The antibody covers a surface of a bacterial FeoA domain-containing protein made up mainly of a loop and neighboring strands, with charged, polar and nonpolar side chains close together.

Target: MPLTKLETGGKARIAELSGERRYLSRITSIGLNVGCEIEMMQNVKSCPLLVYGRDTMIALNRAESDHILVEVL

Starting antibody Fv: VH: QVQLVQSGAEVKKPGSSVKVSCKASGYTSDNNLIHWVRQAPGQGLEWMGIIDISDGNTYYNQRFKGRVTITADESTSTAYMELSSLRSEDTAVYYCARGDDDETALPYWGQGTLVTVSS VL: DIVMTQTPLSLSVTPGQPASISCRSSQSVMKDEDTDLLHWYLQKPGQSPQLLIYKASNRASGVPDRFSGSGSGTDFTLKISRVEAEDVGVYYCMQGFTAPLTFGQGTKLEIK

Predicted complex (target, then binder):
Amino acid sequence: MPLTKLETGGKARIAELSGERRYLSRITSIGLNVGCEIEMMQNVKSCPLLVYGRDTMIALNRAESDHILVEVL
Amino acid sequence: QVQLVQSGAEVKKPGSSVKVSCKASGYTSDNNLIHWVRQAPGQGLEWMGIIDISDGNTYYNQRFKGRVTITADESTSTAYMELSSLRSEDTAVYYCARGDDDETALPYWGQGTLVTVSS
Amino acid sequence: DIVMTQTPLSLSVTPGQPASISCRSSQSVMKDEDTDLLHWYLQKPGQSPQLLIYKASNRASGVPDRFSGSGSGTDFTLKISRVEAEDVGVYYCMQGFTAPLTFGQGTKLEIK
Repeated sequence: MPLTKLETGGKARIAELSGERRYLSRITSIGLNVGCEIEMMQNVKSCPLLVYGRDTMIALNRAESDHILVEVL
Repeated sequence: QVQLVQSGAEVKKPGSSVKVSCKASGYTSDNNLIHWVRQAPGQGLEWMGIIDISDGNTYYNQRFKGRVTITADESTSTAYMELSSLRSEDTAVYYCARGDDDETALPYWGQGTLVTVSS
Repeated sequence: DIVMTQTPLSLSVTPGQPASISCRSSQSVMKDEDTDLLHWYLQKPGQSPQLLIYKASNRASGVPDRFSGSGSGTDFTLKISRVEAEDVGVYYCMQGFTAPLTFGQGTKLEIK
């Protein structure tokens, strides 16, 4: 499912990354690779998504995050 | 010409509740987010919470912890904010404001609703 | 919660002179390592707030080019190159990075 559908407190693993090459390069450079386990720390519609993964907090744009598919754990 | 029109001023007793309405019109985007912000006399702005009119999804500032309830009627494009257990420090102008999906900038504001809480 | 601190809290400016208002956040309000979710509003006497600057440096529609915003991360500045009488009011910065959204204390601008 898209990362934007993961509720606050939800845990998931990144299953797919898709979209434009520059977007994918940015996503992987901040540590969000396929297989990465994450926790949704904040999912409030007017704010960026805040996810915890790779021992760090990452703030993500919602539009870009529609291209990040996850498997709920 | 986006407009947010709010209900009129109210005078309330301590311990009661108030419900302020905000009717949105003139929008053409898929953004249905309405924010509520208050301002005590002579004071700054305080964000209270947000609702998506299209699905009723809400988020509240925990400072109001259980005293604020934000609802919406999608068929009339109207949001409502109810504040319960009113105290004198709740005397303020209450604004609704419209944001968008990924940006929290608030380009559109209602005219404000003065709520006075006095014994 | 992110605390937004404005300085000065009050300023008095001769018409035609510049003005500068600082806003500091208690933590970074930057998403995607490139976008500051920091916005500026003017509240004129007796009116609702109006958006001036969004995402640190972008002027809202209809805002004169004498208003400009700059800064990144935690330190932001609103500048008015030449203050006019219609600029009187209270200026607020606001962060949109985390809920609850929070405002600075406000800076009252007066004409002397």

All structures and binding effects here are inferred by computation, not observed. Numbering runs sequentially along each chain, and each step modifies the parent, the best design so far.

At the start, heavy D52 and D55 form salt bridges with target K45, while light F97 rests against target L50 and A59.

## Step 1

Q: What does heavy D102E + light F97W + light A99Y do?

A: It is predicted to impair binding. In the parent, heavy D102 grazes target R62, light F97 meets target L50 and A59, and light A99 meets target Q42 and V44. Larger side chains may not fit, but the variant has no reliable pose to show this.

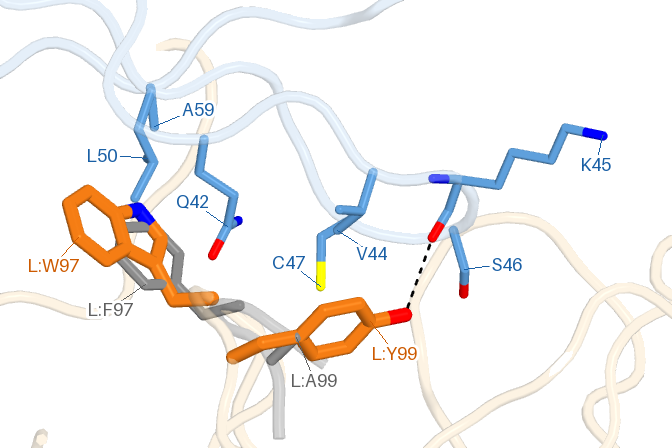
Light F97W + light A99Y are shown near target Q42, V44, L50 and A59, with old side chains gray, new ones orange and target residues blue. The close-ups each come from a single predicted structure, whose polar contacts are dashed; only those that persist from model to model count as bonds in the text.

## Step 2

Q: How does heavy Y59K + heavy D102S fare?

A: It is a far poorer predicted binder. It removes the heavy Y59 ring that lies against target V44, and an acid near target R62. The variant cannot be placed confidently, so the cause stays open.

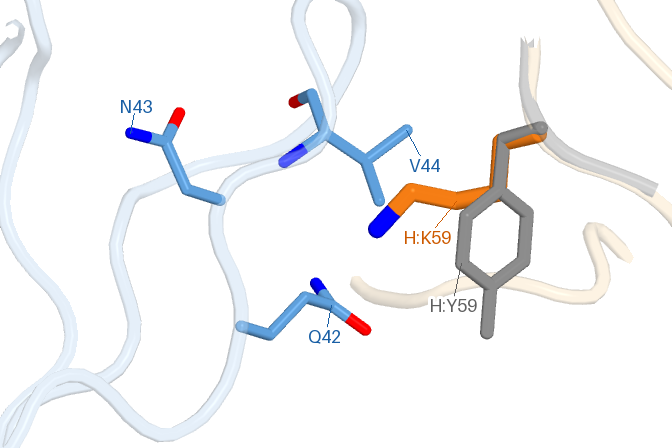
Heavy Y59K is laid onto the parent's pose beside target Q42, N43 and V44.

## Step 3

Q: What follows from light D32N?

A: Predicted binding is essentially unchanged, and the parent stays. Asparagine hydrogen-bonds to target N61, which aspartate only brushed, and further hydrogen bonds appear nearby. Added contacts need not bring a gain.

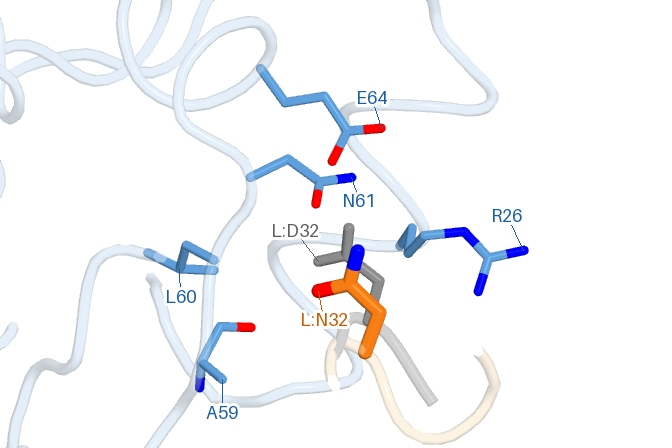
Light D32N is shown near target R26, N61 and E64.

## Step 4

Q: How does heavy L33F + heavy T104Q + light T98M compare?

A: It underperforms in silico. The parent's heavy L33 and T104 both touch target S46, and light T98 lies near target C47. Enlarging all three may crowd the loop, though no dependable pose confirms it.

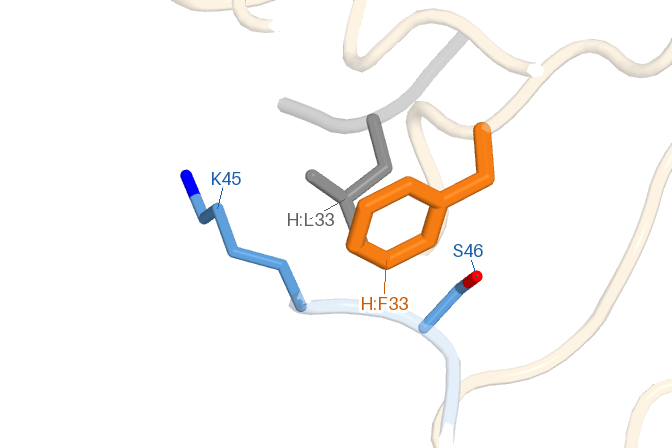
Heavy L33F is shown with target K45 and S46.

## Step 5

Q: What is the effect of heavy L33Q + heavy D52Q?

A: The predicted effect is strongly negative. Both original residues lie against target K45, and neutral glutamine cannot reproduce the aspartate's salt bridge. That is a plausible cause, but the pose is uncertain and the replacements come together.

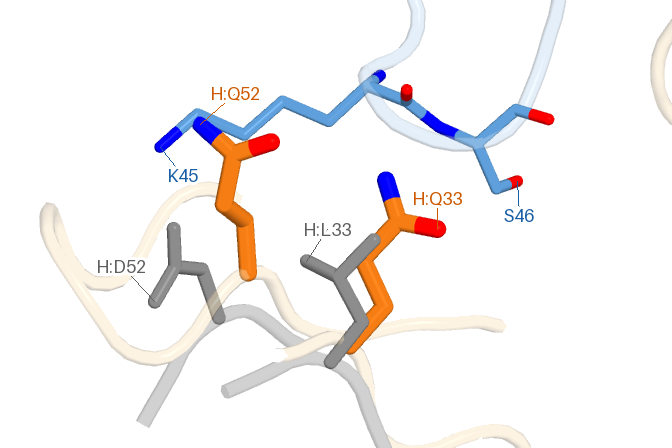
Heavy L33Q + heavy D52Q are laid onto the parent's pose beside target K45 and S46.

## Step 6

Q: What happens with light G96N + light T98L?

A: This is a far better predicted binder and becomes the parent. Where glycine had no side chain, light N96 hydrogen-bonds to the backbone of target S46. Hydrogen bonds also form from heavy H35 to target S46 and from the light F97 backbone to target Q42. Light L98, like threonine before it, only skims the target, so asparagine seems the likelier contributor.

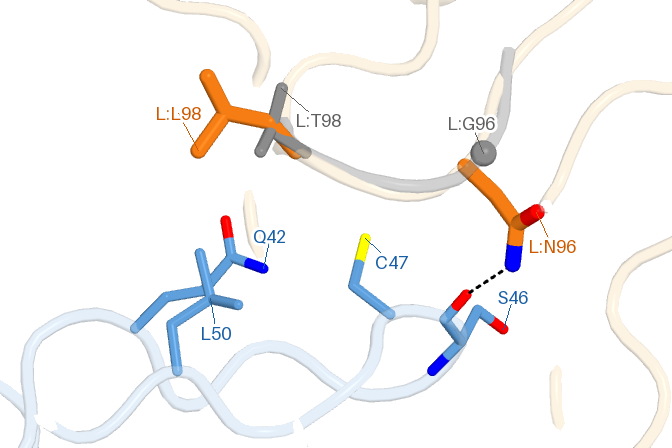
Light G96N + light T98L are shown with target Q42, S46, C47 and L50.

## Step 7

Q: What does heavy D55G do?

A: It is predicted to impair binding greatly. A salt bridge to target K45 disappears, the pose shifts, and heavy L33 leaves target S46. The aspartate appears to help hold the loop in position.

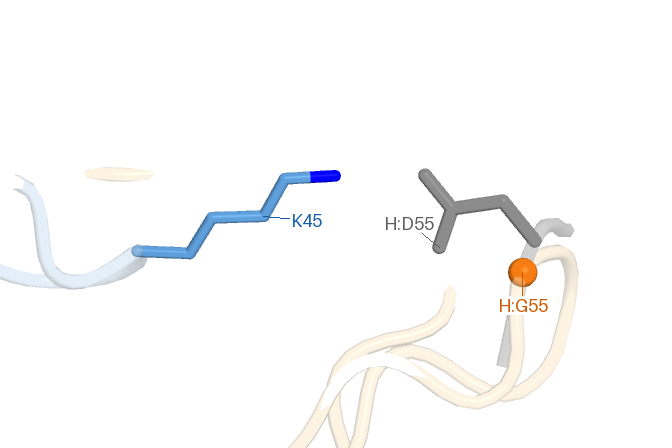
Heavy D55G is shown with target K45.

## Step 8

Q: How does heavy N57D fare?

A: It outperforms the parent in silico and is carried forward. A glancing contact with target K45 becomes a salt bridge, suggesting that this lysine welcomes another negative charge alongside heavy D52 and D55.

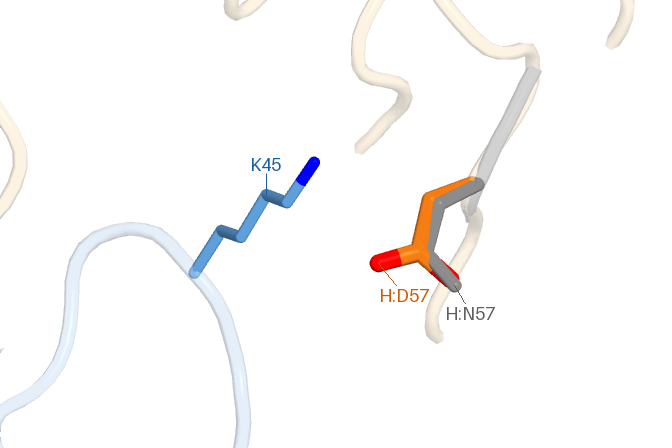
Heavy N57D is shown with target K45.

## Step 9

Q: What follows from light N96S?

A: The predicted effect is negative. Serine loses the hydrogen bond to the target S46 backbone, probably because it is too short. This single replacement supports a contribution from the asparagine itself.

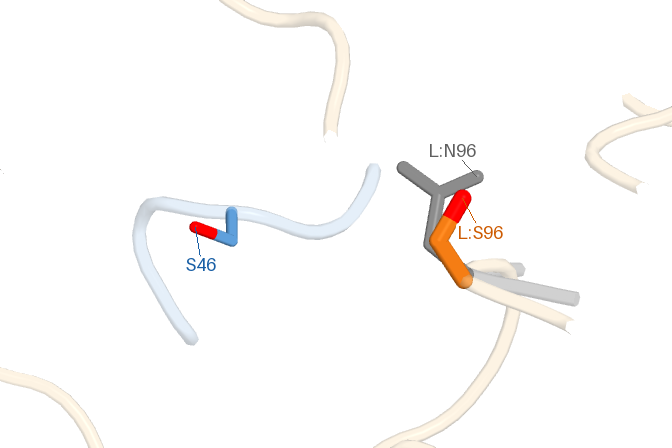
Light N96S is shown with target S46.

## Step 10

Q: How does heavy H35V + heavy E103F compare?

A: It underperforms badly in silico. Valine cannot keep histidine's hydrogen bond to target S46, and heavy L33 also loses that serine. Phenylalanine finds no stable partner where glutamate grazed target N61. Either replacement could be responsible.

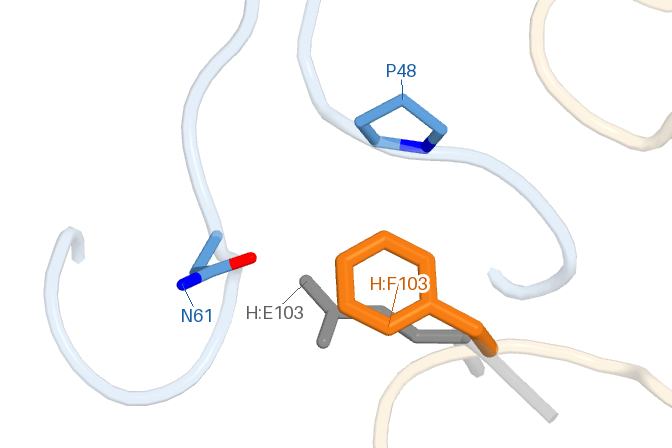
Heavy E103F is shown with target P48 and N61.

## Step 11

Q: What happens with heavy D102V + light N96V?

A: The variant is a poorer predicted binder. It loses the salt bridge that heavy D102 makes with target R62 in this parent, plus the hydrogen bonds from light N96 and heavy H35 to target S46. Heavy T104 picks up that serine, apparently without making up the difference.

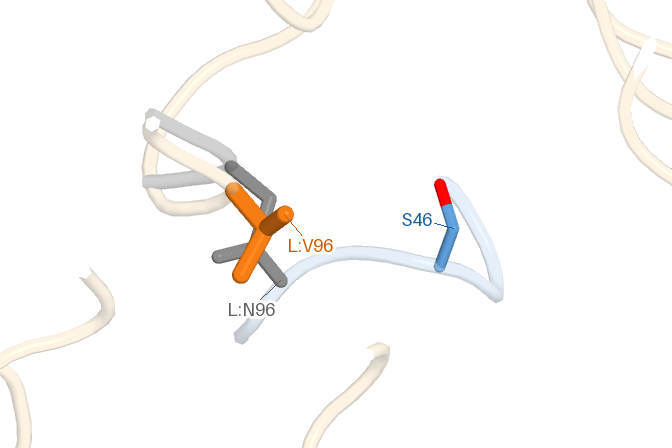
Light N96V is shown with target S46.

## Step 12

Q: What does heavy E103L + light K31L + light D32N do?

A: It is predicted to improve binding and becomes the parent. Heavy L103 trades a faint contact with target N61 for packing against target S46 and C47. Light L31 keeps lysine's contacts with target P48 and A59 and adds L60 and N61, while light N32 remains peripheral. Broader nonpolar coverage may explain the gain, though neither leucine is tested alone.

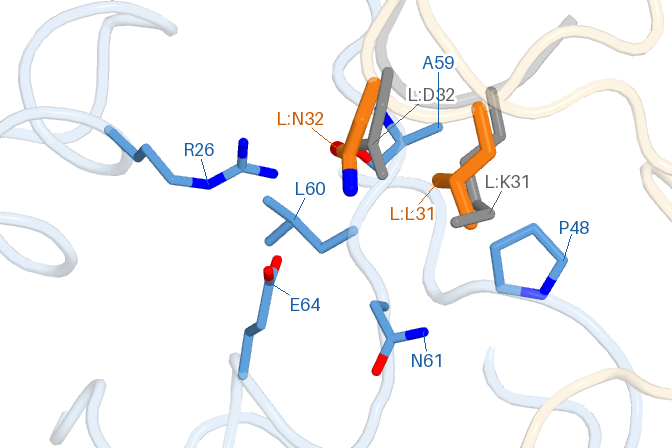
Light K31L + light D32N are shown near target R26, P48, A59, L60 and N61.

## Step 13

Q: How does heavy I50F + heavy D100Q + light N96F fare?

A: It is a much poorer predicted binder. Heavy F50 presses on target V44 and K45, which isoleucine hardly reached, and heavy position 100 has no lasting contact either way. Light F96 lies against target S46 and C47 but forfeits the backbone hydrogen bond. Extra packing seems a poor substitute, although the effects cannot be separated.

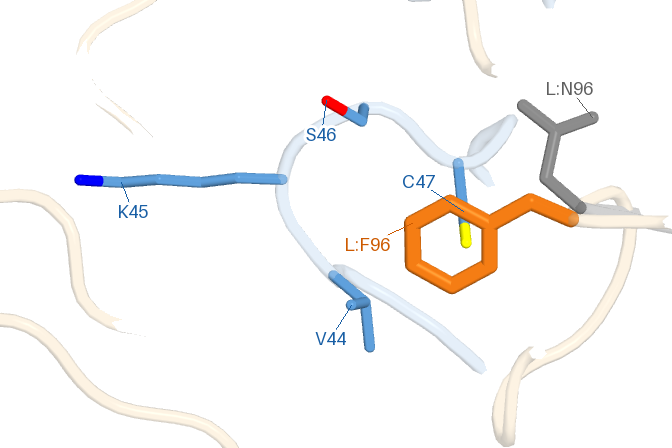
Light N96F is shown with target V44, K45, S46 and C47.

## Step 14

Q: What is the effect of light F97V?

A: It is predicted to impair binding. The backbone hydrogen bond to target Q42 survives, but packing against target P48, L50 and A59 is gone, presumably because valine lacks the ring's reach. A new salt bridge from light D34 to target R26 does not appear to compensate.

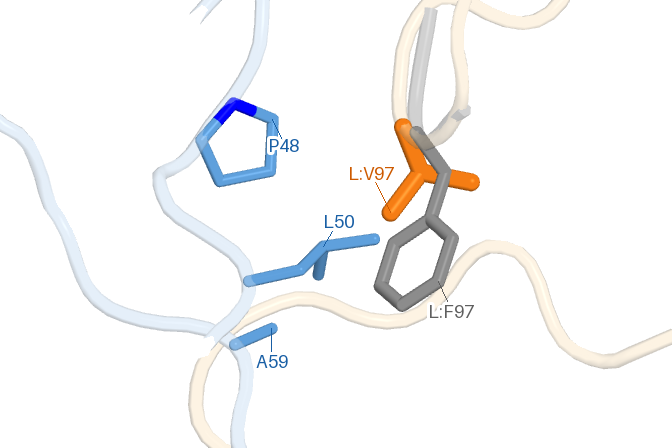
Light F97V is shown with target P48, L50 and A59.

## Step 15

Q: What follows from heavy L33D?

A: The predicted effect is negative. Aspartate still touches target K45 but loses target S46, and heavy D55 loses its salt bridge, although heavy I50 now meets the lysine. An acid here may repel those already around it.

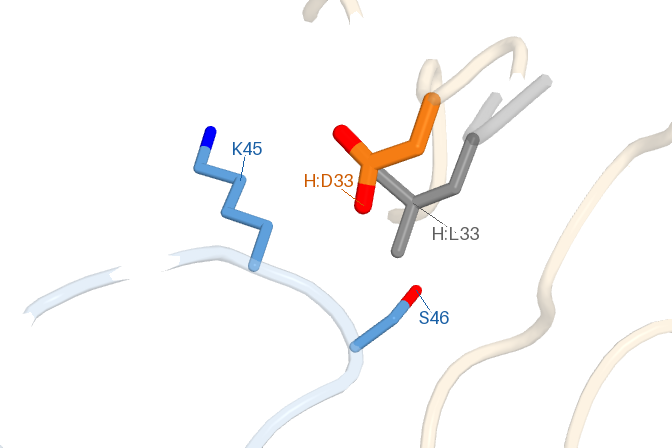
Heavy L33D is shown with target K45 and S46.

## Step 16

Q: How does light L98I compare?

A: It roughly matches the parent in silico and is not kept. Isoleucine settles against target L50, which leucine only brushed, and heavy L103 reaches target P48. This position seems to tolerate either shape.

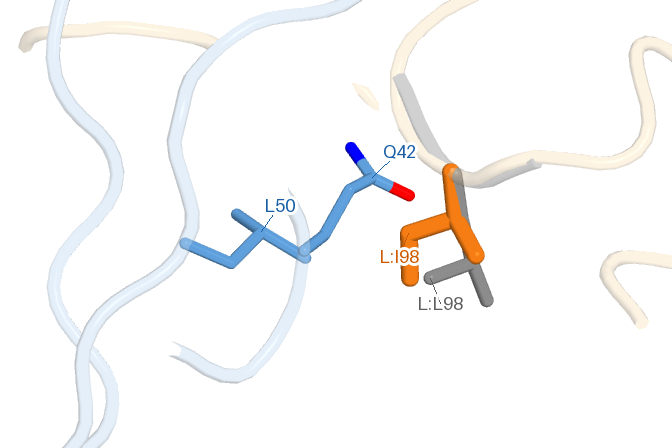
Light L98I is shown with target Q42 and L50.

## The resulting design

The best design comes from step 12 and is a far better predicted binder than the start. It carries heavy N57D + E103L and light K31L + D32N + G96N + T98L.

Final sequence: VH: QVQLVQSGAEVKKPGSSVKVSCKASGYTSDNNLIHWVRQAPGQGLEWMGIIDISDGDTYYNQRFKGRVTITADESTSTAYMELSSLRSEDTAVYYCARGDDDLTALPYWGQGTLVTVSS VL: DIVMTQTPLSLSVTPGQPASISCRSSQSVMLNEDTDLLHWYLQKPGQSPQLLIYKASNRASGVPDRFSGSGSGTDFTLKISRVEAEDVGVYYCMQNFLAPLTFGQGTKLEIK

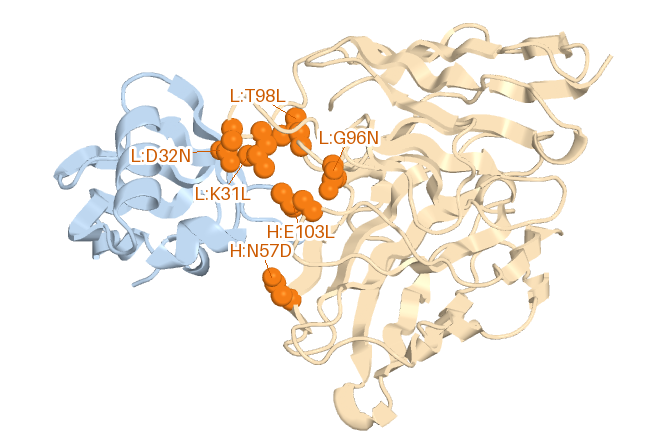
The final complex shows the target in pale blue and the binder in pale orange, with side chains that differ from the start as orange spheres.

The predictions favor acids at heavy 52, 55 and 57 around target K45, although the heavy D57 salt bridge is not evident in the final model. At target S46, they favor hydrogen-bonding side chains, namely light N96 and heavy H35. Nonpolar packing surrounds these polar contacts: an aromatic ring at light 97 over target P48, L50 and A59, heavy Y59 and the small light A99 against target V44, and leucines at heavy 33 and 103 and light 31 and 37.

They disfavor removing the heavy 55 acid, adding one at heavy 33, shrinking light F97 or giving up the light N96 hydrogen bond. Every combination that introduces a new or larger aromatic ring also underperforms in silico, so added bulk near the target loop calls for caution.